# Mutating a minibinder against a Chloroflexota thioredoxin family protein

A tryptophan sits between two closely spaced cysteines in this thioredoxin family protein from Chloroflexota. Its indole ring offers a binder both a broad surface for packing and an NH group for hydrogen bonding.

Target sequence: MGCKSAKNDKTGRSEPSPTSDYPLFFVAEYDPTRDPAVDLVNAVAEAQQSNRRILLDIGGDWCGWCHILDEFIEQHTDINQALRQNFVILKVNYSQDNFNDAFLQQYPAAAGYPHFYILESDGTFLHSQNTAELEEGQSYNPAVFMAFIEQWKPQS

Starting minibinder, 67 residues: VNEDLELESSWWVTLSDGTELLMLEVKNKNGRTWEVMVDSEDEAEELFEEMKTSDYEELKRNYLRPR

The two are predicted to dock like this:
């Protein structure tokens, strides 16, 4: 990668962007045929190259709140953009077809789904997040969700 | 033999692609609640008939996830 520095900015904050626009999901589906250990190795390489942390999104297609979460992220452009810029996001399947117990046992037990694990760019475990704490009514609270992102994004 | 499980509430969620999901809140006699997603009212009825006769631990693994 070339070192491209950009200037700030009209509002005191013009950022030079890196030239990449990251996809929201590194692994976009809860897929029982995938090996999450292999996916994580690939995610670490990506996270280190892009100076992002890793967010494991544990859930399944059976999970109604997982669908509501995806809808919430799609509907909130600021949340969507903050996630893309700060995390390599992997969906990890947890379902009757494959609970991925061997992979998931290395992390604290989830209380419900979807569940988030935050990892350093090198894959070291940092934080276990019960996503029910981010809810409001029948969806998610944007300010609480953004605060969660700000707390766990890479720190300079 | 899960006579103690009750439907507490339900609501429809419409996703932006038009998909509709029926969310169910289920409660046992001890006051604990779970949320379950089904695709239709018919599927909800089938689930409740199955809940009357299923082993509770199997039902939890398959359908009832804690919130």
């Amino acid at each position: 990668m070339g070192c491209k520095s950009a200037k700030n900015d009209k509002t005191g904050r013009s950022e030079p962007s890196p030239t990449s626009d990251y996809p929201l999901f590194f692994v976009a589906e809860y897929d029982p045929t995938r090996d999450p250990a292999v996916d994580l190795v690939n995610a670490v390489a990506e996270a280190q190259q892009s100076n992002r942390r890793i967010l494991l999104d544990i859930g399944g297609d059976w999970c109604g709140w997982c669908h509501i979460l995806d809808e919430f992220i799609e509907q909130h452009t600021d949340i969507n953009q903050a996630l893309r810029q700060n995390f390599v996001i992997l969906k990890v399947n947890y379902s009757q077809d494959n609970f991925n117990d061997a992979f998931l046992q290395q992390y604290p037990a989830a209380a419900g789904y979807p569940h988030f694990y935050i990892l350093e760019s090198d894959g070291t475990f940092l934080h276990s997040q019960n996503t029910a704490e981010l809810e409001e009514g029948q969806s998610y609270n944007p300010a609480v969700f953004m605060a969660f992102i700000e707390q766990w994004k890479p720190q300079s | 033999v899960n006579e103690d499980l009750e439907l507490e509430s339900s609501w429809w969620v419409t996703l932006s692609d038009g998909t509709e999901l029926l969310m169910l809140e289920v409660k046992n006699k001890n006051g604990r609640t779970w949320e379950v997603m089904v695709d239709s009212e018919d599927e909800a009825e089938e689930l409740f008939e199955e809940m009357k006769t299923s082993d509770y631990e199997e039902l939890k693994r398959n359908y009832l996830r804690p919130r």

All structures and changes in binding described here come from calculation, and none has been checked by experiment.

The binder's three strands lie against target W62, G64, W65, H67, I68, E71 and Q138. Its second helix and C-terminal loop reach target W62, W65, F99 and E135. Each mutant is compared with the parent sequence, meaning the best design up to that point.

## E35D and R65W

Binder E35, on strand 3, hydrogen-bonds to and rests against target W65, while binder R65, in the terminal loop, touches target W62. The double mutant is predicted to bind better and becomes the parent sequence. D35 preserves both interactions, and the new tryptophan spans target W62, S95, Q96 and F99. Binder P66 also gains target Y113. Broader packing may explain the gain, although neither mutation is tested alone.

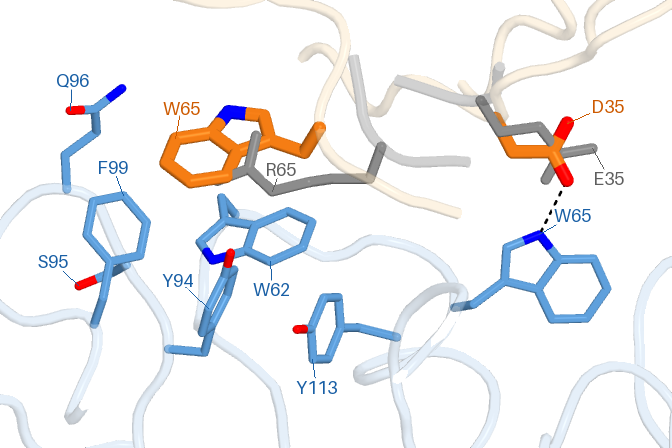
R65W and E35D near target W62, W65, Q96 and F99, with old side chains in gray, new ones in orange and target residues in blue. These views use one predicted model apiece and draw its polar contacts as dashes; the description keeps to bonds found in a majority of the models.

## L15T

On strand 1, binder L15 lies against target E71. Threonine is disfavored by the calculation. It scarcely reaches E71, which suggests that leucine's longer hydrocarbon chain better covers the glutamate's methylene groups.

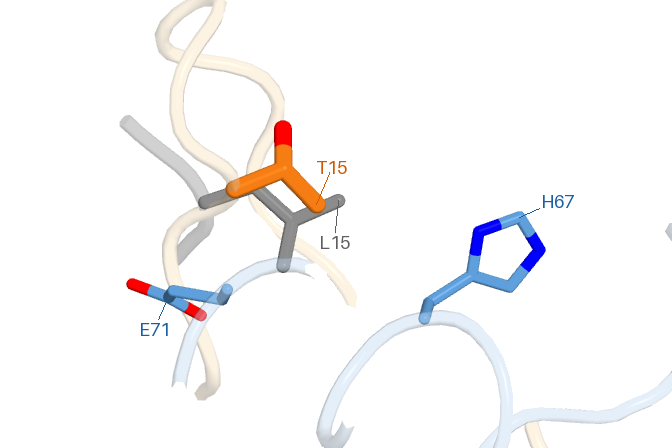
L15T beside target H67 and E71.

## D35I and R61G

Binder D35 hydrogen-bonds to target W65, and the backbone of binder R61, in helix 2, bonds to target Q96. This mutant underperforms in silico. Both bonds disappear, although I35 still touches the indole and the terminal loop gains contacts with target Y94 and Y113. The lost bonds, or glycine's tendency to loosen helices, could be responsible.

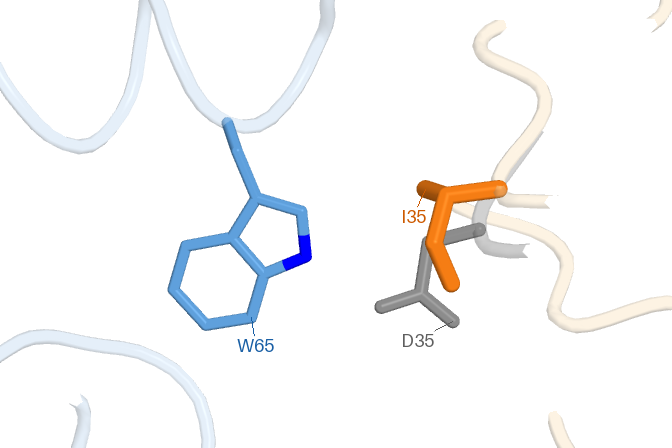
D35I beside target W65.

## D35L

Here binder D35, the partner of target W65, is mutated alone. The mutant is predicted to bind far worse. No reliable bound structure emerges, so its contacts cannot be read. Like isoleucine, however, leucine has no side-chain acceptor for the indole NH, a plausible shared weakness.

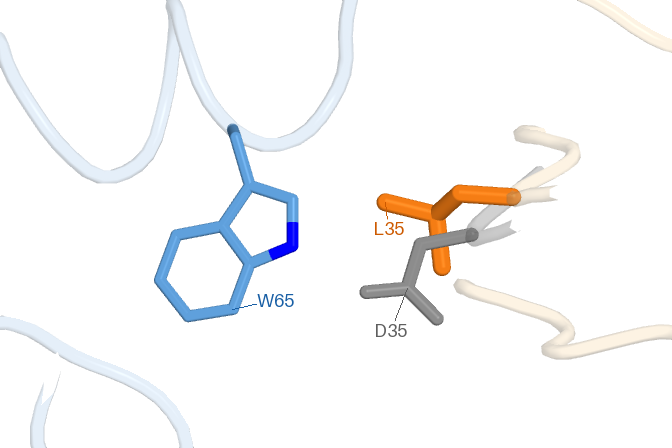
D35L shown with target W65.

## L21F and L64G

Binder L21, on strand 2, touches target H67, whereas binder L64, in the terminal loop, has no lasting partner. The calculation favors the pair, and both mutations are carried forward. F21 covers target G64 as well as H67, perhaps because a glycine leaves room for a flat ring. Binder G64 only brushes the target, but nearby contacts change: P66 gains target W62 and Y94, while binder W65 leaves target W62 and S95. Either mutation could supply the benefit.

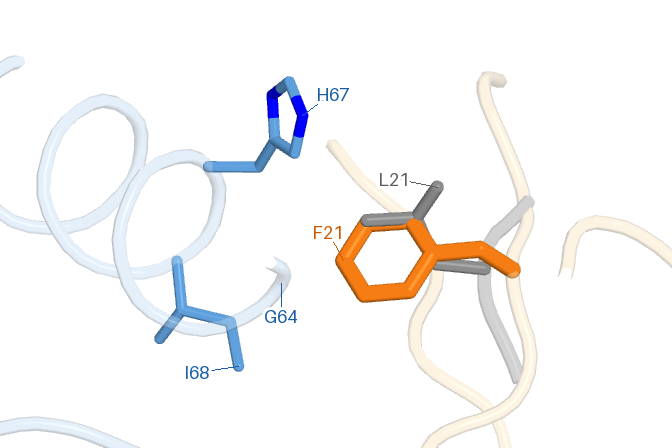
L21F near target G64, H67 and I68.

## K60I and R67I

Binder K60, in helix 2, bonds through its backbone to target Q96, and the terminal R67 touches target F99. By the score, this mutant is about level with the parent sequence, which is retained. I60 only grazes Q96 and I67 finds no steady partner, so the old contacts may contribute little in this pose.

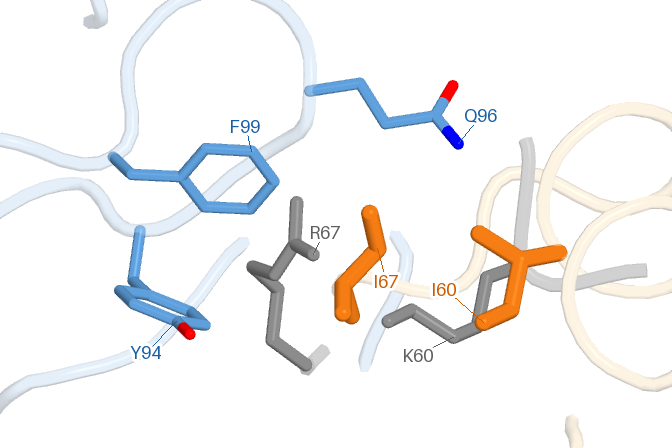
R67I and K60I with target Y94, Q96 and F99.

## V13W and S16H

Binder V13, on strand 1, meets target I68, while loop residue S16 hydrogen-bonds to target E71 and Q75. The mutant is inferior by the score. W13 adds target Q138 and S139, and H16 keeps the E71 bonds and touches target E74 but loses Q75. The added bulk may fit less well than a small hydroxyl serving two polar partners.

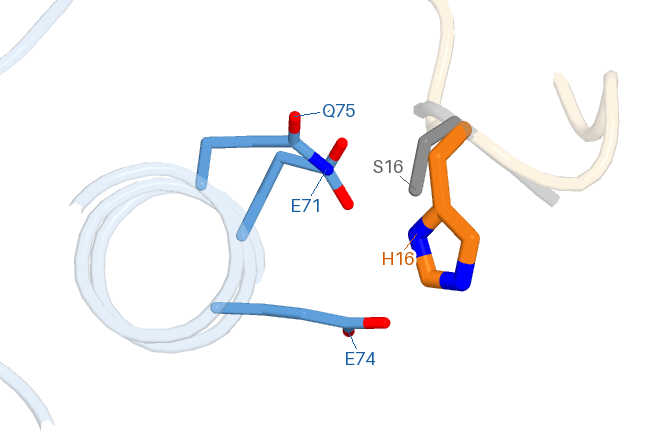
S16H near target E71, E74 and Q75.

## L15A and P66A

Binder L15 rests on target E71, and loop residue P66 on target W62 and Y94. The two alanines are strongly disfavored by the calculation. A15 hardly meets E71, and A66 retains only W62. Shortening position 15 probably costs packing, as with threonine, and removing proline may also slacken the loop.

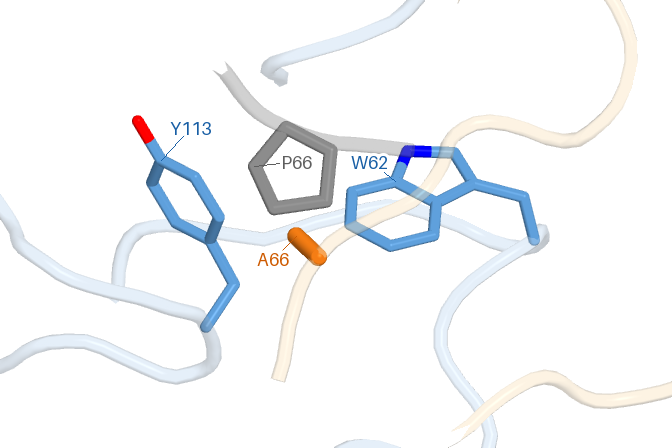
P66A near target W62 and Y113, with the old binder superimposed on the new pose.

## L15H and G64W

In the parent sequence, L15 contacts target E71 and binder G64 skims target W62 and Q96. Predicted binding is much worse after these mutations. H15 exchanges E71 for target H67, W64 makes only glancing contacts, and binder P66 trades target Y94 for G112. The large ring apparently offers little to offset the lost packing.

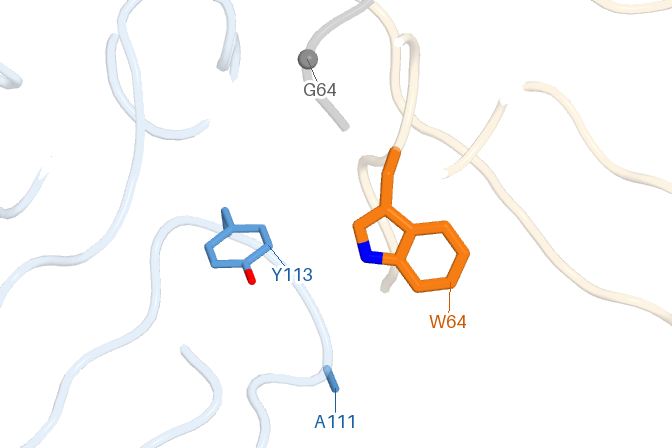
G64W near target A111 and Y113, with the old binder overlaid on the new pose.

## M23K and R67L

Binder M23, on strand 2, nestles against target G64, W65 and I68, and binder R67 touches target F99. The mutant underperforms by a wide margin in silico. K23 keeps the same neighbors, L67 has no stable contact, and binder E25 replaces D35 as the hydrogen-bond partner of target W65. Since R67I was tolerated in another pair, placing lysine's charge on a largely nonpolar patch is the likelier cause.

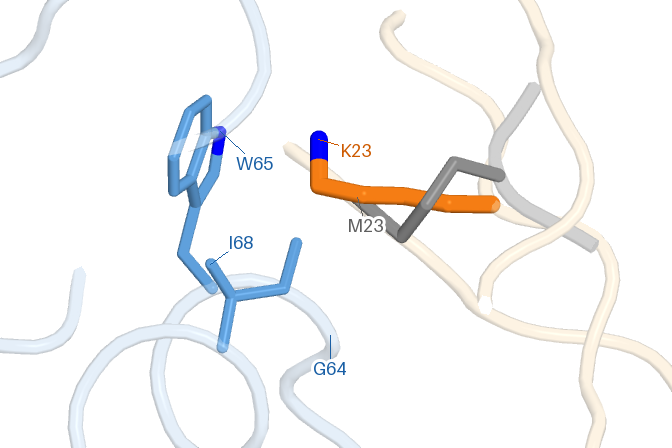
M23K among target G64, W65 and I68.

## W11G and Y63I

Binder W11, on strand 1, lies against target W65 and Q138, while Y63, in helix 2, has no steady contact. This combination is far inferior by the score. G11 loses both partners, I63 just brushes target W62, and the pose shifts, taking binder M23 off target W65 and I68. The large ring at position 11 may help seat the strands.

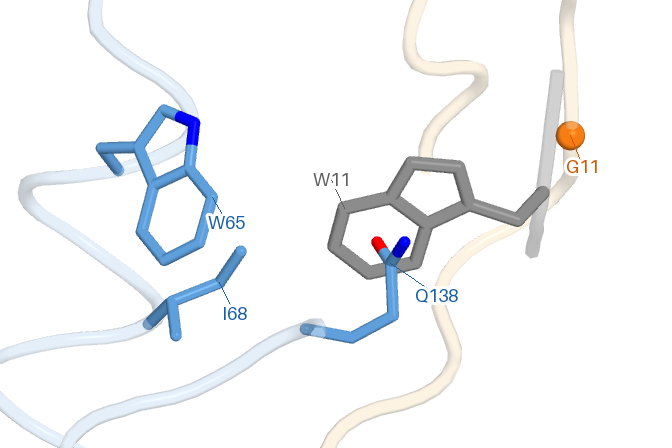
W11G near target W65, I68 and Q138.

## V13W and P66M

Binder V13 touches target I68, and binder P66 touches target W62 and Y94. The mutant is predicted to bind worse. In a shifted pose, W13 adds target Q138, while M66 exchanges Y94 for target G112 and Y113. Both mutants containing V13W fall behind, hinting that bulk is unhelpful there, though neither isolates it.

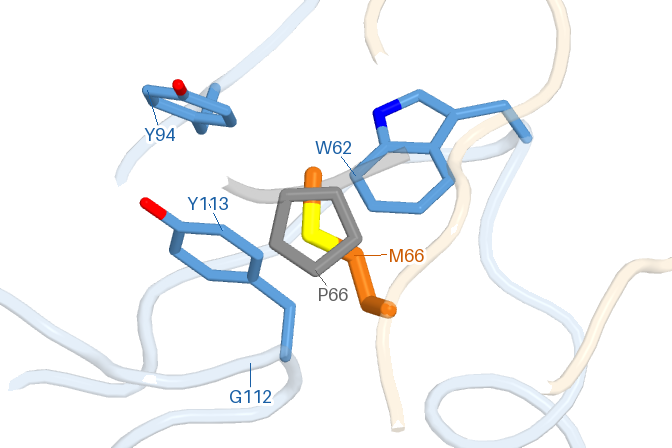
P66M near target W62, Y94, G112 and Y113, with the old binder superimposed on the new pose.

## W11Q and Y63V

These mutations replace binder W11, which contacts target W65 and Q138, and the unengaged binder Y63. The calculation strongly disfavors them. Q11 keeps only Q138, V63 has no lasting partner, and the binder moves, losing the contacts of P66. Both mutants at these positions remove two aromatic rings together, so either ring could be supporting the pose or the fold.

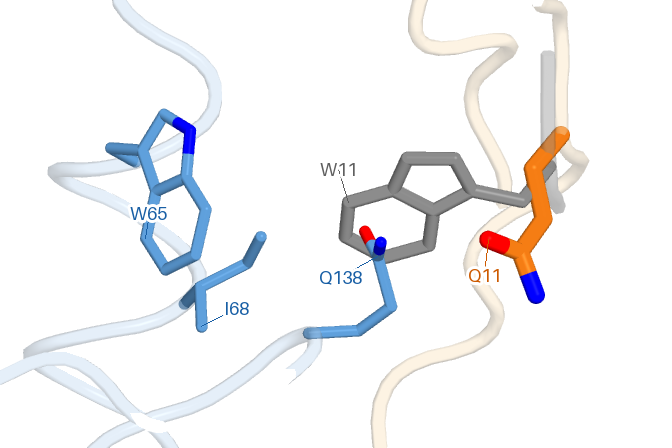
W11Q with target W65, I68 and Q138.

## K60T

Binder K60 meets the target through a backbone hydrogen bond to Q96. With threonine in its place, the mutant is predicted to bind far better and becomes the parent sequence. T60 itself has no steady target contact. Instead the pose shifts, and neighboring R61 gains a backbone bond to target Y94, packing against F99 and a salt bridge with D101. These gains seem to outweigh the packing lost by binder M23 and P66. The contacts do not explain why threonine achieves this when isoleucine, paired with R67I, does not.

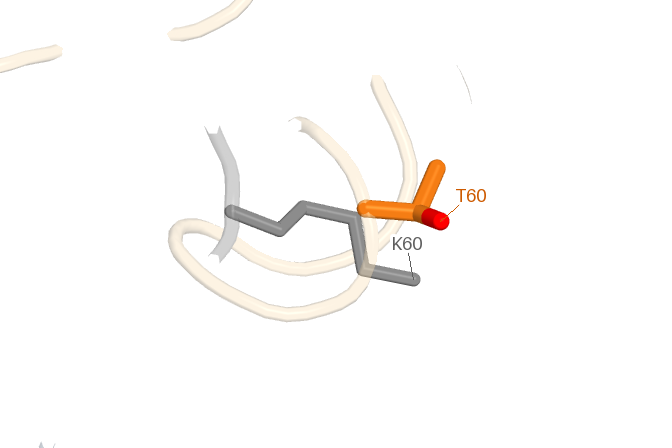
K60T with the old binder overlaid on the new pose and no target residue near enough to draw.

## S16A and F21L

Binder S16 bonds to target E71 and Q75, and binder F21 covers target G64 and H67. The mutant underperforms the new parent sequence in silico. A16 retains only the backbone bond to E71, and L21 only the H67 contact. Losing the hydroxyl, the ring or both probably accounts for the decline.

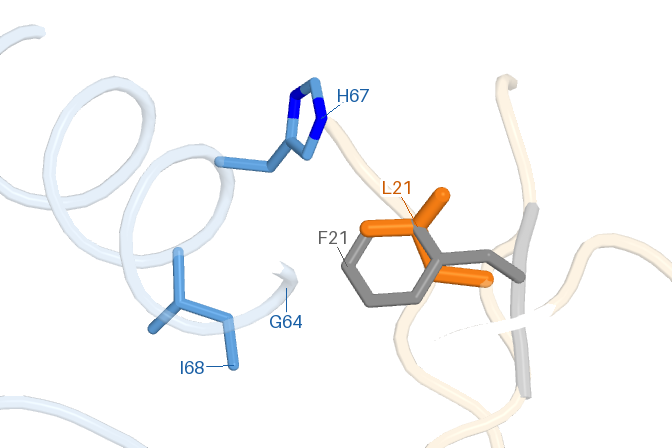
F21L beside target G64, H67 and I68.

## N62S

In helix 2, binder N62 leans against target Q96. Serine is inferior by the score. It forms a hydrogen bond to Q96, but the binder loses backbone bonds to target Y94 and A111, along with Y63's packing against target W62. One new bond apparently cannot repay these losses.

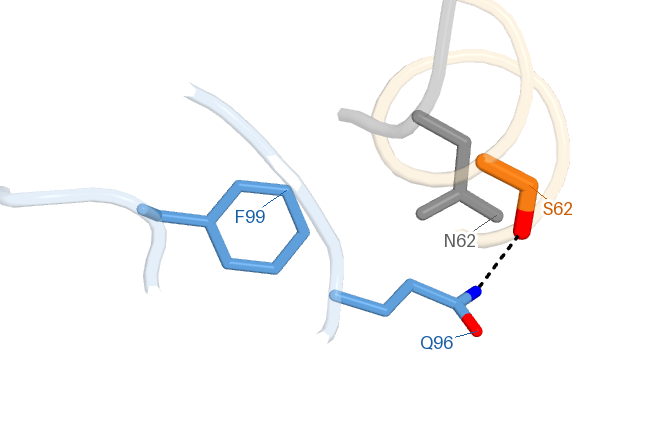
N62S near target Q96 and F99.

## R61M

Binder R61 engages target Y94, F99 and D101. The calculation disfavors methionine here. M61 merely grazes target Q96, and the pose shifts, removing the contacts of binder N62 and Y63 and the bond to target A111. Methionine is long but uncharged, so the result suggests that the salt bridge helps hold this arrangement.

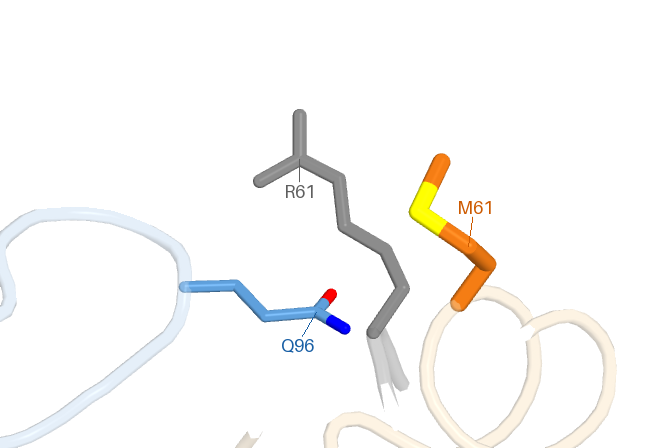
R61M near target Q96, with the old binder superimposed on the new pose.

## L21F, E35D, K60T, L64G and R65W together

The best design overall is the K60T mutant, which carries these five mutations. It is predicted to bind far better than the starting design, and its interface is modelled with confidence.

Final sequence: VNEDLELESSWWVTLSDGTEFLMLEVKNKNGRTWDVMVDSEDEAEELFEEMKTSDYEELTRNYGWPR

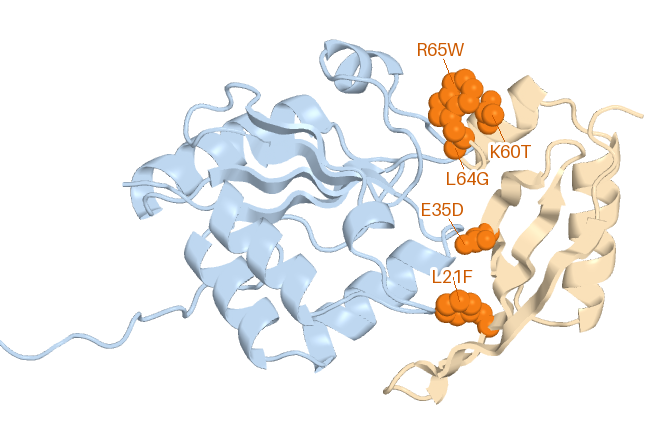
The final complex, with the target in pale blue, the binder in pale orange and side chains that differ from the start as orange spheres.

Along the binder's strands, the predictions favor nonpolar packing: W11 against target Q138, a compact V13 against I68, L15 against E71, an aromatic F21 over G64 and H67, and methionines 23 and 37 around target G64. Small polar side chains complete this face, with binder D35 accepting a hydrogen bond from target W65 and binder S16 bonding to target E71 and Q75.

Near the C terminus, they favor a positively charged R61 facing target D101 and F99, preceded by threonine. In that pose, binder N62 meets target Q96, binder Y63 meets target W62, binder W65 pairs its backbone with target A111, and binder R67 forms a salt bridge with target E135.

The predictions argue against aliphatic residues at binder position 35, shorter side chains at 15 or 62, and loss of the charge at 61. With less certainty, because the evidence comes from paired mutations, they also discourage charge at 23, bulk at 13, replacing the serine at 16, and removing the aromatic rings at 11 and 63.